Designing a nanobody against a bacterial acyl-CoA-binding protein

Target, acyl-CoA-binding protein: MDIHQQFEQAQEQLNTLTTRPNNDMLLSLYSLFKQASEGDCTGTRPSAFSMAKFAKFTAWEKQAGRSAEECMEEYIDLVKRLVN

Starting nanobody, numbered sequentially along the chain: QVQLQESGGGLVQAGGSLRLSCAASGRSVSDFANGWFRQAPGKEREFVATIIGSEAITYYTDSVKGRFTISRDNAKNTVYLQMNSLKPDDTAVYYCAADLLFYYPRPPGEKSLYWGQGTQVTVSS

The predicted pose of the binder on its target:
Amino acid sequence: MDIHQQFEQAQEQLNTLTTRPNNDMLLSLYSLFKQASEGDCTGTRPSAFSMAKFAKFTAWEKQAGRSAEECMEEYIDLVKRLVN
Amino acid sequence: QVQLQESGGGLVQAGGSLRLSCAASGRSVSDFANGWFRQAPGKEREFVATIIGSEAITYYTDSVKGRFTISRDNAKNTVYLQMNSLKPDDTAVYYCAADLLFYYPRPPGEKSLYWGQGTQVTVSS
């Protein structure tokens, strides 16, 4: 099965959850998605006045250097555990 | 929706300490990026500190770094700001804030950013 198709399917599956994952899980999913889709975090760190944007940027930075495929695999695994 | 209530403000002499508390109700603080802001008379509200995730990643504005410590107790649904070595320039109304990291799923009209009512901190020389 194509990993990109699995990655897209995992994103759709996440929308089926009835219980909101905790923020650590959501930040992990976000950062893996961004690293997989856009690569290493670049640009200017958001103002801390926008705390949510700052948190997301910080989580994405931690994924620097990881390949798209590695991040997709981890994202898929996390979503599978949340759905089951 | 979340409701935030600050406490612990007051009058203190320079060099003193205060601990602010922000009790949350309605929703877990763990759903948010949590932080403290302050506003001195005639000035814009400015960022002080934020705490992110279970690893307790923190960030502080330069003027308070080394003196202030943000922390969070998820069991008590409360965010804290320990303020040490207080200076007159720290005088302000302090607000706790909760910024929803992920709007998931999002009901129409729900806010992403919530504020407490503020607590006055006054540092005299």
């Amino acid at each position: 099965m194509d990993i990109h198709q699995q990655f897209e399917q995992a994103q759709e599956q996440l929308n089926t959850l009835t219980t909101r994952p905790n923020n650590d899980m959501l930040l992990s999913l976000y950062s893996l998605f961004k690293q997989a889709s856009e690569g290493d975090c670049t640009g200017t760190r958001p103002s801390a006045f926008s705390m949510a944007k700052f948190a997301k940027f910080t989580a994405w930075e931690k994924q620097a250097g990881r390949s798209a495929e590695e991040c997709m695999e981890e994202y898929i695994d996390l979503v599978k555990r949340l759905v089951n | 929706q979340v409701q935030l209530q600050e406490s612990g403000g007051g009058l203190v002499q320079a060099g003193g300490s205060l601990r602010l508390s922000c009790a949350a109700s309605g929703r877990s603080v763990s759903d948010f990026a949590n932080g403290w802001f302050r506003q001195a008379p005639g000035k814009e509200r400015e960022f002080v500190a934020t705490i992110i995730g279970s690893e307790a990643i923190t960030y502080y504005t330069d003027s308070v770094k080394g003196r202030f410590t943000i922390s969070r107790d998820n069991a008590k649904n409360t965010v804290y700001l320990q303020m040490n070595s207080l200076k007159p320039d720290d005088t302000a109304v302090y607000y706790c804030a909760a910024d929803l990291l992920f709007y998931y799923p999002r009901p129409p009209g729900e806010k992403s950013l919530y504020w407490g009512q503020g607590t006055q901190v006054t540092v005299s020389s």

Every structure and binding outcome here is computed, with no laboratory measurement behind it.

1. Problem: The binder's Asp99, in CDR3, rests against target Met51 and Ala52 and hydrogen-bonds to their backbone. If the starting design acquires D99E, which way does predicted binding move? Solution: Upward, most likely, so this variant becomes the incumbent, the best design so far. Glu99 keeps both hydrogen bonds, though it now packs only against Ala52. Its extra length may let the carboxylate meet the backbone more comfortably.

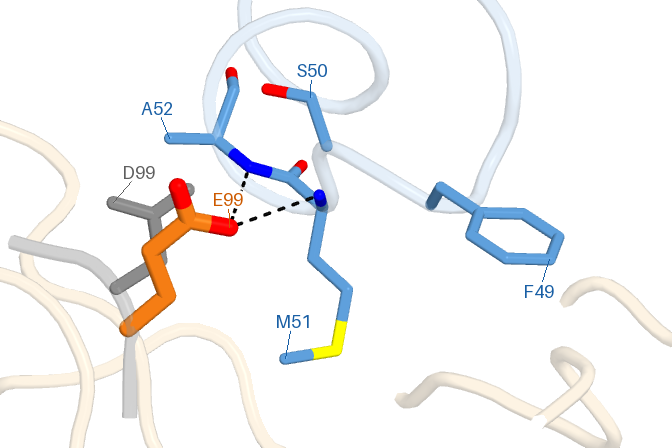
D99E beside target Phe49, Ser50, Met51 and Ala52, with the old side chain gray, the new one orange and the target's residues blue. Dashes in these pictures mark polar contacts in a single prediction; the discussion ignores those that don't recur across predictions.

2. Problem: The binder's Glu99 hydrogen-bonds to the backbone of target Met51 and Ala52. Is there any binding benefit from E99L? Solution: None. It is a large predicted liability, and Glu99 stays. No reliable bound arrangement emerges, probably because leucine's side chain cannot accept those hydrogen bonds.

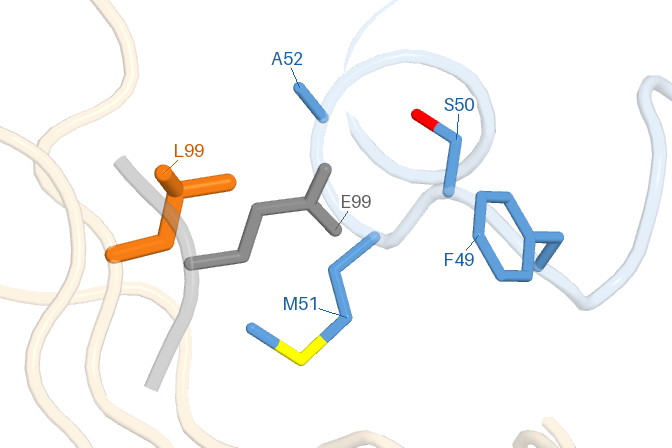
E99L beside target Phe49, Ser50, Met51 and Ala52.

3. Problem: The binder's Pro107, in CDR3, makes no lasting target contact. Is the P107R variant predicted to bind better, worse or the same as the incumbent? Solution: Better, and it takes over. Arg107 makes no lasting contact either, but binder Asp31 gains packing and a backbone hydrogen bond with target Arg20, and binder Tyr104 reaches target Leu26. Removing a rigid proline may let the loop settle differently.

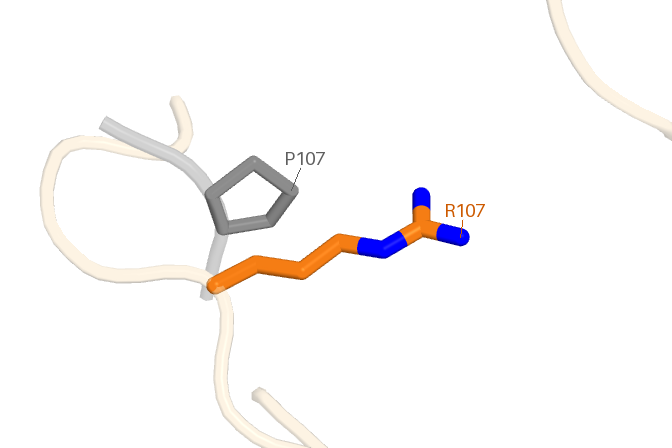
P107R, with the old binder laid onto the new pose and no target residue close enough to draw.

4. Problem: Binder Glu99 holds the backbone of target Met51 and Ala52. Binder Tyr104, also in CDR3, lies against target Leu14, Leu17, Arg20, Pro21 and Leu26, with hydrogen bonds involving Leu14 and Arg20. What is the expected effect of E99D+Y104F? Solution: Essentially none, so the incumbent stands. Asp99 keeps the backbone bonds, while Phe104 retains only the packing against Leu17, Arg20 and Pro21. Binder Trp115 gains contact with target Phe49. The two replacements' separate effects cannot be told apart.

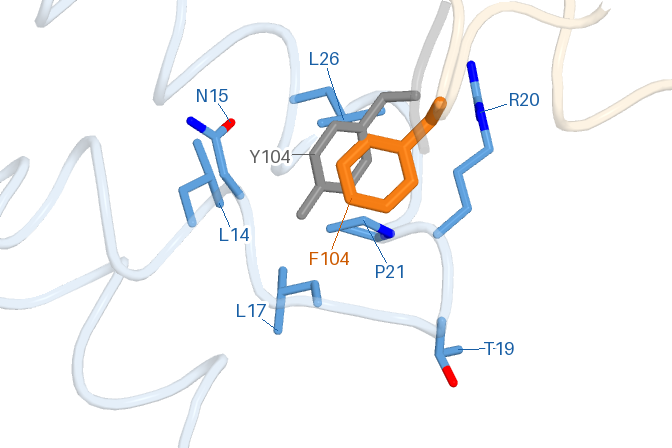
Y104F among target Leu14, Leu17, Arg20, Pro21 and Leu26.

5. Problem: The binder's Ile52, in CDR2, touches target Ala55. Should the incumbent acquire I52W, where would predicted binding go? Solution: Up, most likely, and the replacement is kept. Trp52 spans target Phe54, Ala55 and Thr58. Its broad ring probably covers more of this helix face, apparently outweighing the loss of binder Asp31's salt bridge and other contacts with target Arg20.

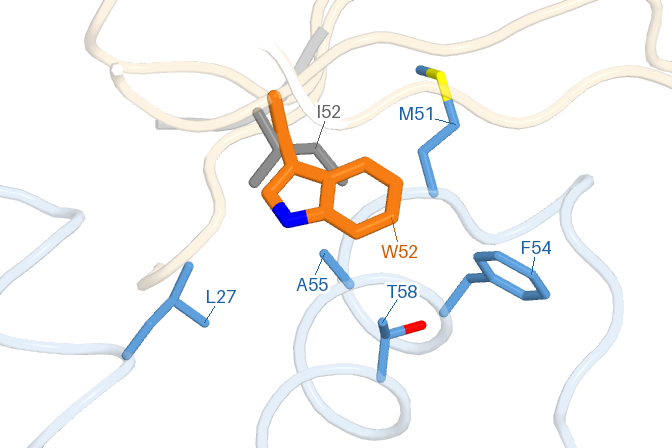
I52W beside target Phe54, Ala55 and Thr58.

6. Problem: The binder's Phe102, in CDR3, nestles against target Leu26, Leu27, Tyr30 and Lys56, with a backbone hydrogen bond to Arg20. Does F102Y bring any benefit? Solution: No predicted benefit and no harm, so Phe102 stays. Tyr102 gives up those contacts for a backbone bond to Lys56, while binder Leu101 loses its own bond there. Binder Tyr103 picks up target Leu14, which may partly compensate.

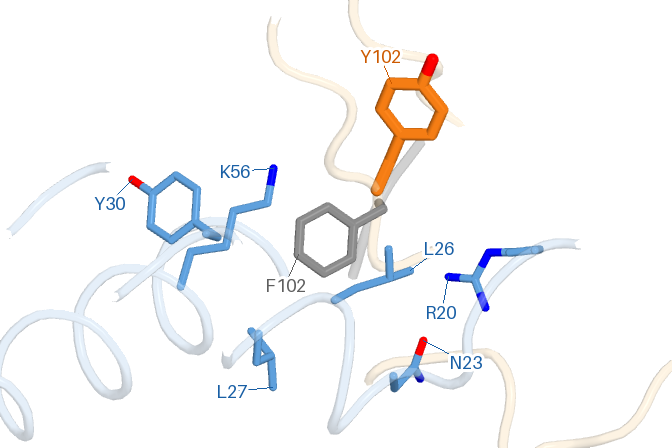
F102Y near target Arg20, Leu26, Leu27, Tyr30 and Lys56.

7. Problem: In the present incumbent, binder Tyr104 only grazes target Arg20. Does Y104T make modelled binding better, worse or the same? Solution: About the same, and it is not adopted. Thr104 has no persistent target contact. The tyrosine probably contributes little in this pose, leaving little to lose.

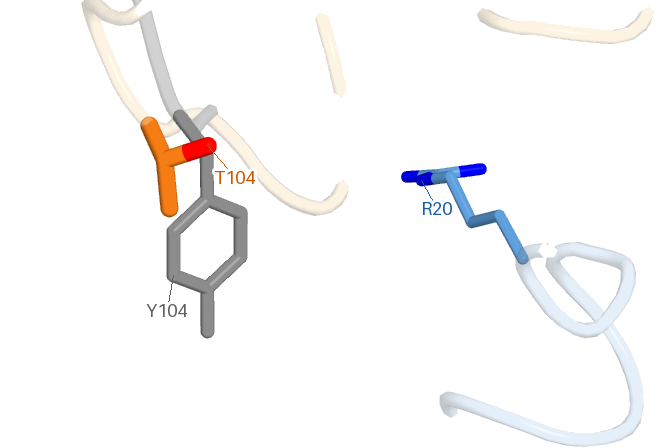
Y104T near target Arg20.

8. Problem: The binder's Ile57, in CDR2, just brushes target Lys62. In short, what should I57F do to binding? Solution: It is expected to have little effect, and Ile57 remains. Phe57 does lie against Lys62, but covering a flexible lysine at the edge of the site may be worth little.

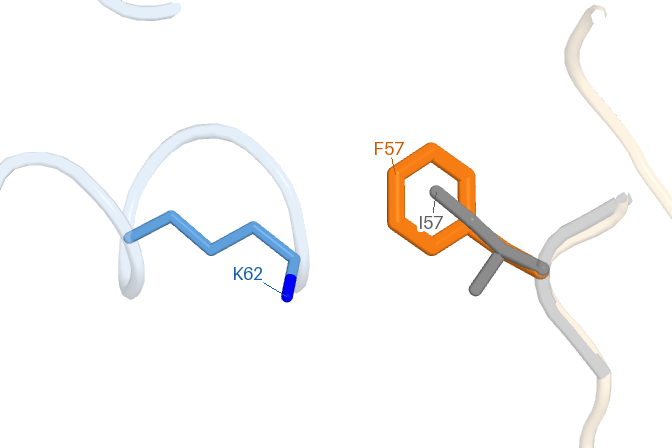
I57F beside target Lys62.

9. Problem: Binder Ser30, in CDR1, has slight contact with target Asn23, as does binder Leu100, in CDR3, with target Ala52. Which way would S30P+L100V move predicted binding? Solution: Probably nowhere, so neither is kept. Pro30 and Val100 touch the same residues just as lightly, suggesting that these side chains carry little of the interface.

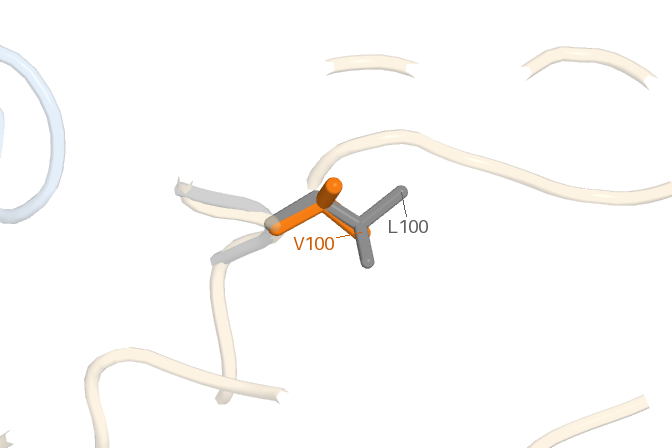
L100V, with no target residue close enough to draw.

10. Problem: In CDR3, binder Tyr103 has no lasting target contact, and Tyr104 only skims target Arg20. Is anything gained from Y103R+Y104F? Solution: Yes, a predicted benefit, and both carry forward. Phe104 settles against target Leu14, Leu17, Pro21 and Leu26, with a backbone hydrogen bond to Arg20, and binder Asp31 regains its salt bridge to Arg20. Arg103 finds no steady partner. A nonpolar ring plausibly suits this leucine-rich patch, but Y104F came with no gain in step 4, so neither replacement earns sole credit.

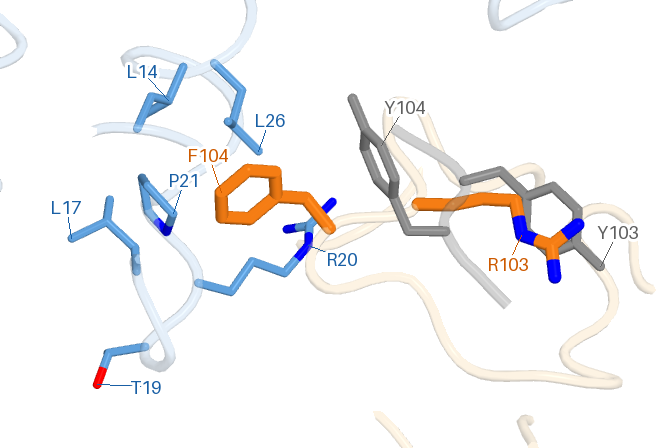
Y103R+Y104F near target Leu14, Leu17, Arg20, Pro21 and Leu26, with the old binder laid onto the new pose.

11. Problem: Binder Ala33, in CDR1, touches target Met51, while binder Ala56, in CDR2, has no stable contact. Is A33V+A56G better, worse or the same as the incumbent? Solution: The same, by prediction, so the incumbent holds. Val33 still meets Met51, Gly56 stays clear of the target, and binder Leu101 adds packing against target Lys56. Either small nonpolar residue seems to serve at position 33.

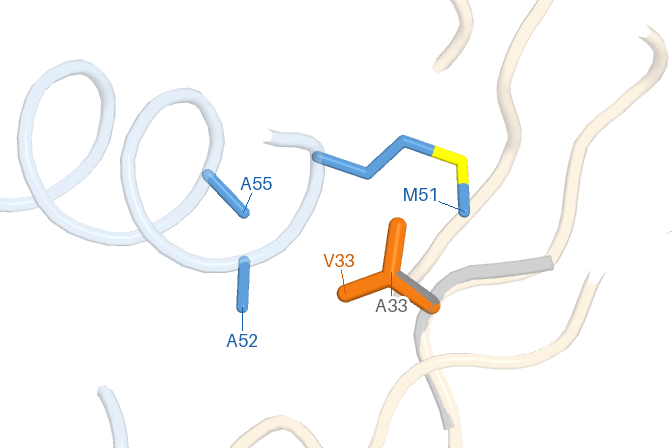
A33V beside target Met51, Ala52 and Ala55.

12. Problem: Binder Gly53, in CDR2, lightly touches target Asp24. Binder Glu99 bonds to the backbone of target Met51 and Ala52, and binder Phe102 lies against target Leu26, Leu27, Tyr30 and Lys56. What is the expected effect of G53E+E99V+F102L? Solution: It is expected to diminish binding greatly, and is discarded. Leu102 preserves the phenylalanine's contacts, but Val99 packs without hydrogen bonding, and Glu53 puts a negative charge against Asp24. Lost bonds and charge repulsion are both plausible causes, though neither is isolated.

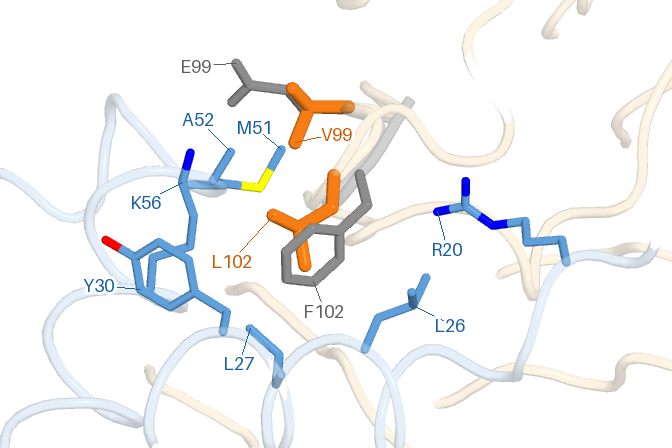
E99V+F102L near target Leu26, Leu27, Tyr30, Met51, Ala52 and Lys56.

13. Problem: Binder Asp31, in CDR1, forms a salt bridge with target Arg20 and a backbone hydrogen bond with Asn23, while binder Glu99 holds the backbone of target Met51 and Ala52. Where would D31G+E99S take predicted binding? Solution: Sharply downward, most likely, so both acids stay. The variant has no dependable modelled pose. Glycine cannot form the salt bridge, and serine is probably too short to stand in for glutamate. Either or both could be responsible.

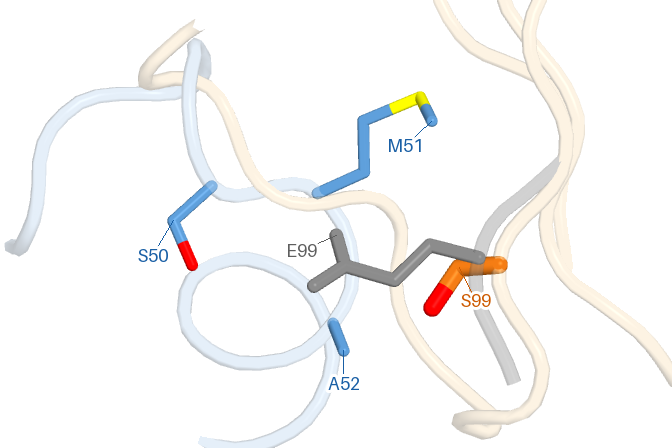
E99S near target Ser50, Met51 and Ala52, with the variant laid onto the earlier design's pose.

14. Problem: Binder Ala56 makes no regular contact with the target. Is there any benefit from A56G alone? Solution: Neither benefit nor harm is predicted, and the incumbent is unchanged. Gly56 also stays out of contact, so the missing methyl group probably matters little.

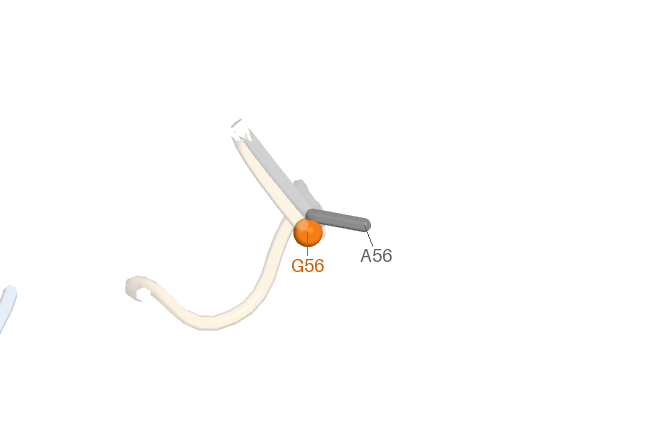
A56G, with no target residue close enough to draw.

15. Problem: The binder's Leu101, in CDR3, sits against target Asn23, Leu27 and Ala52, with a backbone hydrogen bond to Lys56. Is L101R better, worse or the same for modelled binding? Solution: Far worse, so Leu101 stays. No convincing complex is predicted. A long, charged arginine probably fits poorly in this partly nonpolar space near the target's positive Arg20 and Lys56.

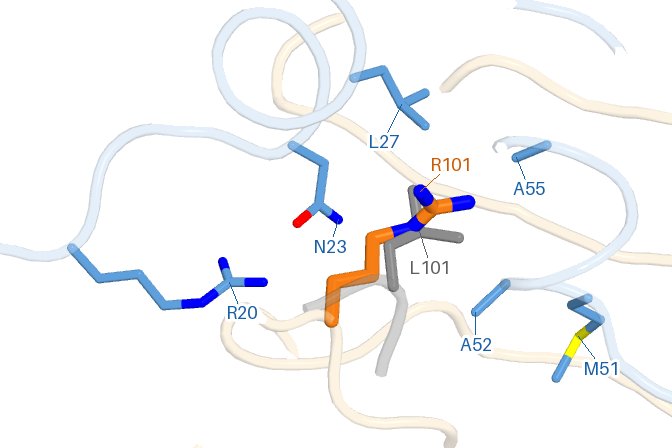
L101R near target Arg20, Asn23, Leu27 and Ala52.

16. Problem: Binder Ala33 touches target Met51, binder Ala56 has no firm contact, and binder Phe102 meets target Arg20, Leu26, Leu27, Tyr30 and Lys56. What should A33V+A56G+F102V do? Solution: It is expected to enhance binding, and all three are kept. Val33 still touches Met51 and Gly56 remains uninvolved. Val102 keeps the backbone bond to Arg20 but packs only against Leu26. Binder Phe32 gains a backbone bond to target Asn23 and binder Pro105 reaches target Thr18, while binder Asp31's salt bridge and a few other contacts disappear. Since A33V+A56G was neutral in step 11, F102V appears to make the difference. The contacts do not clearly explain why.

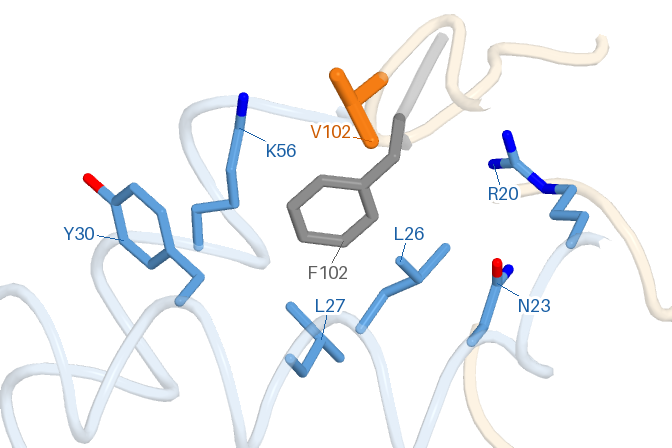
F102V near target Arg20, Leu26, Leu27, Tyr30 and Lys56.

The best design carries A33V+I52W+A56G+D99E+F102V+Y103R+Y104F+P107R, has a confidently modelled interface and is predicted to bind far better than the start.

Its sequence: QVQLQESGGGLVQAGGSLRLSCAASGRSVSDFVNGWFRQAPGKEREFVATIWGSEGITYYTDSVKGRFTISRDNAKNTVYLQMNSLKPDDTAVYYCAAELLVRFPRRPGEKSLYWGQGTQVTVSS

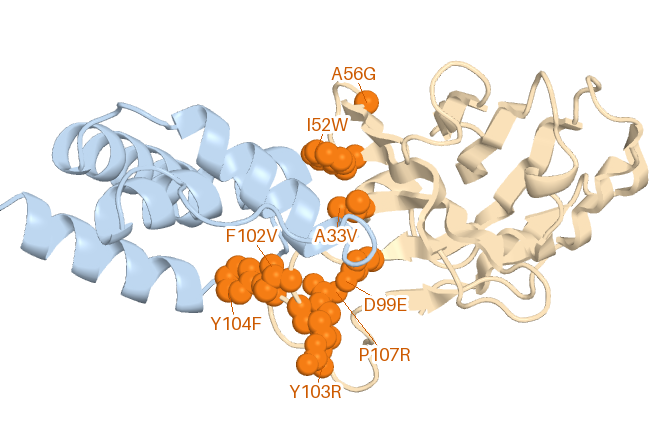
The final complex, with the target pale blue, the binder pale orange and side chains that differ from the start as orange spheres.

For this target, the predictions favor an acid at binder position 99, preferably glutamate, to hydrogen-bond to the backbone of target Met51 and Ala52. They favor tryptophan at binder position 52 across target Phe54, Ala55 and Thr58, and leucine at 101 against target Leu27 and Ala52. Valine suffices at binder position 102, beside target Leu26, while phenylalanine at 104, introduced together with Arg103, covers target Leu14, Leu17 and Pro21. Arginine is preferred to proline at binder position 107, where it ends up bonding to the backbone of target Thr18. The binder's Phe37, Phe47 and Tyr59, never varied, supply aromatic packing around target Ala48, Phe49, Met51 and Phe54.

The predictions argue against removing the acid at binder position 99 or placing arginine at 101, and more tentatively against an acid facing target Asp24. Extra contact at the rim, as with target Lys62, brings no predicted gain.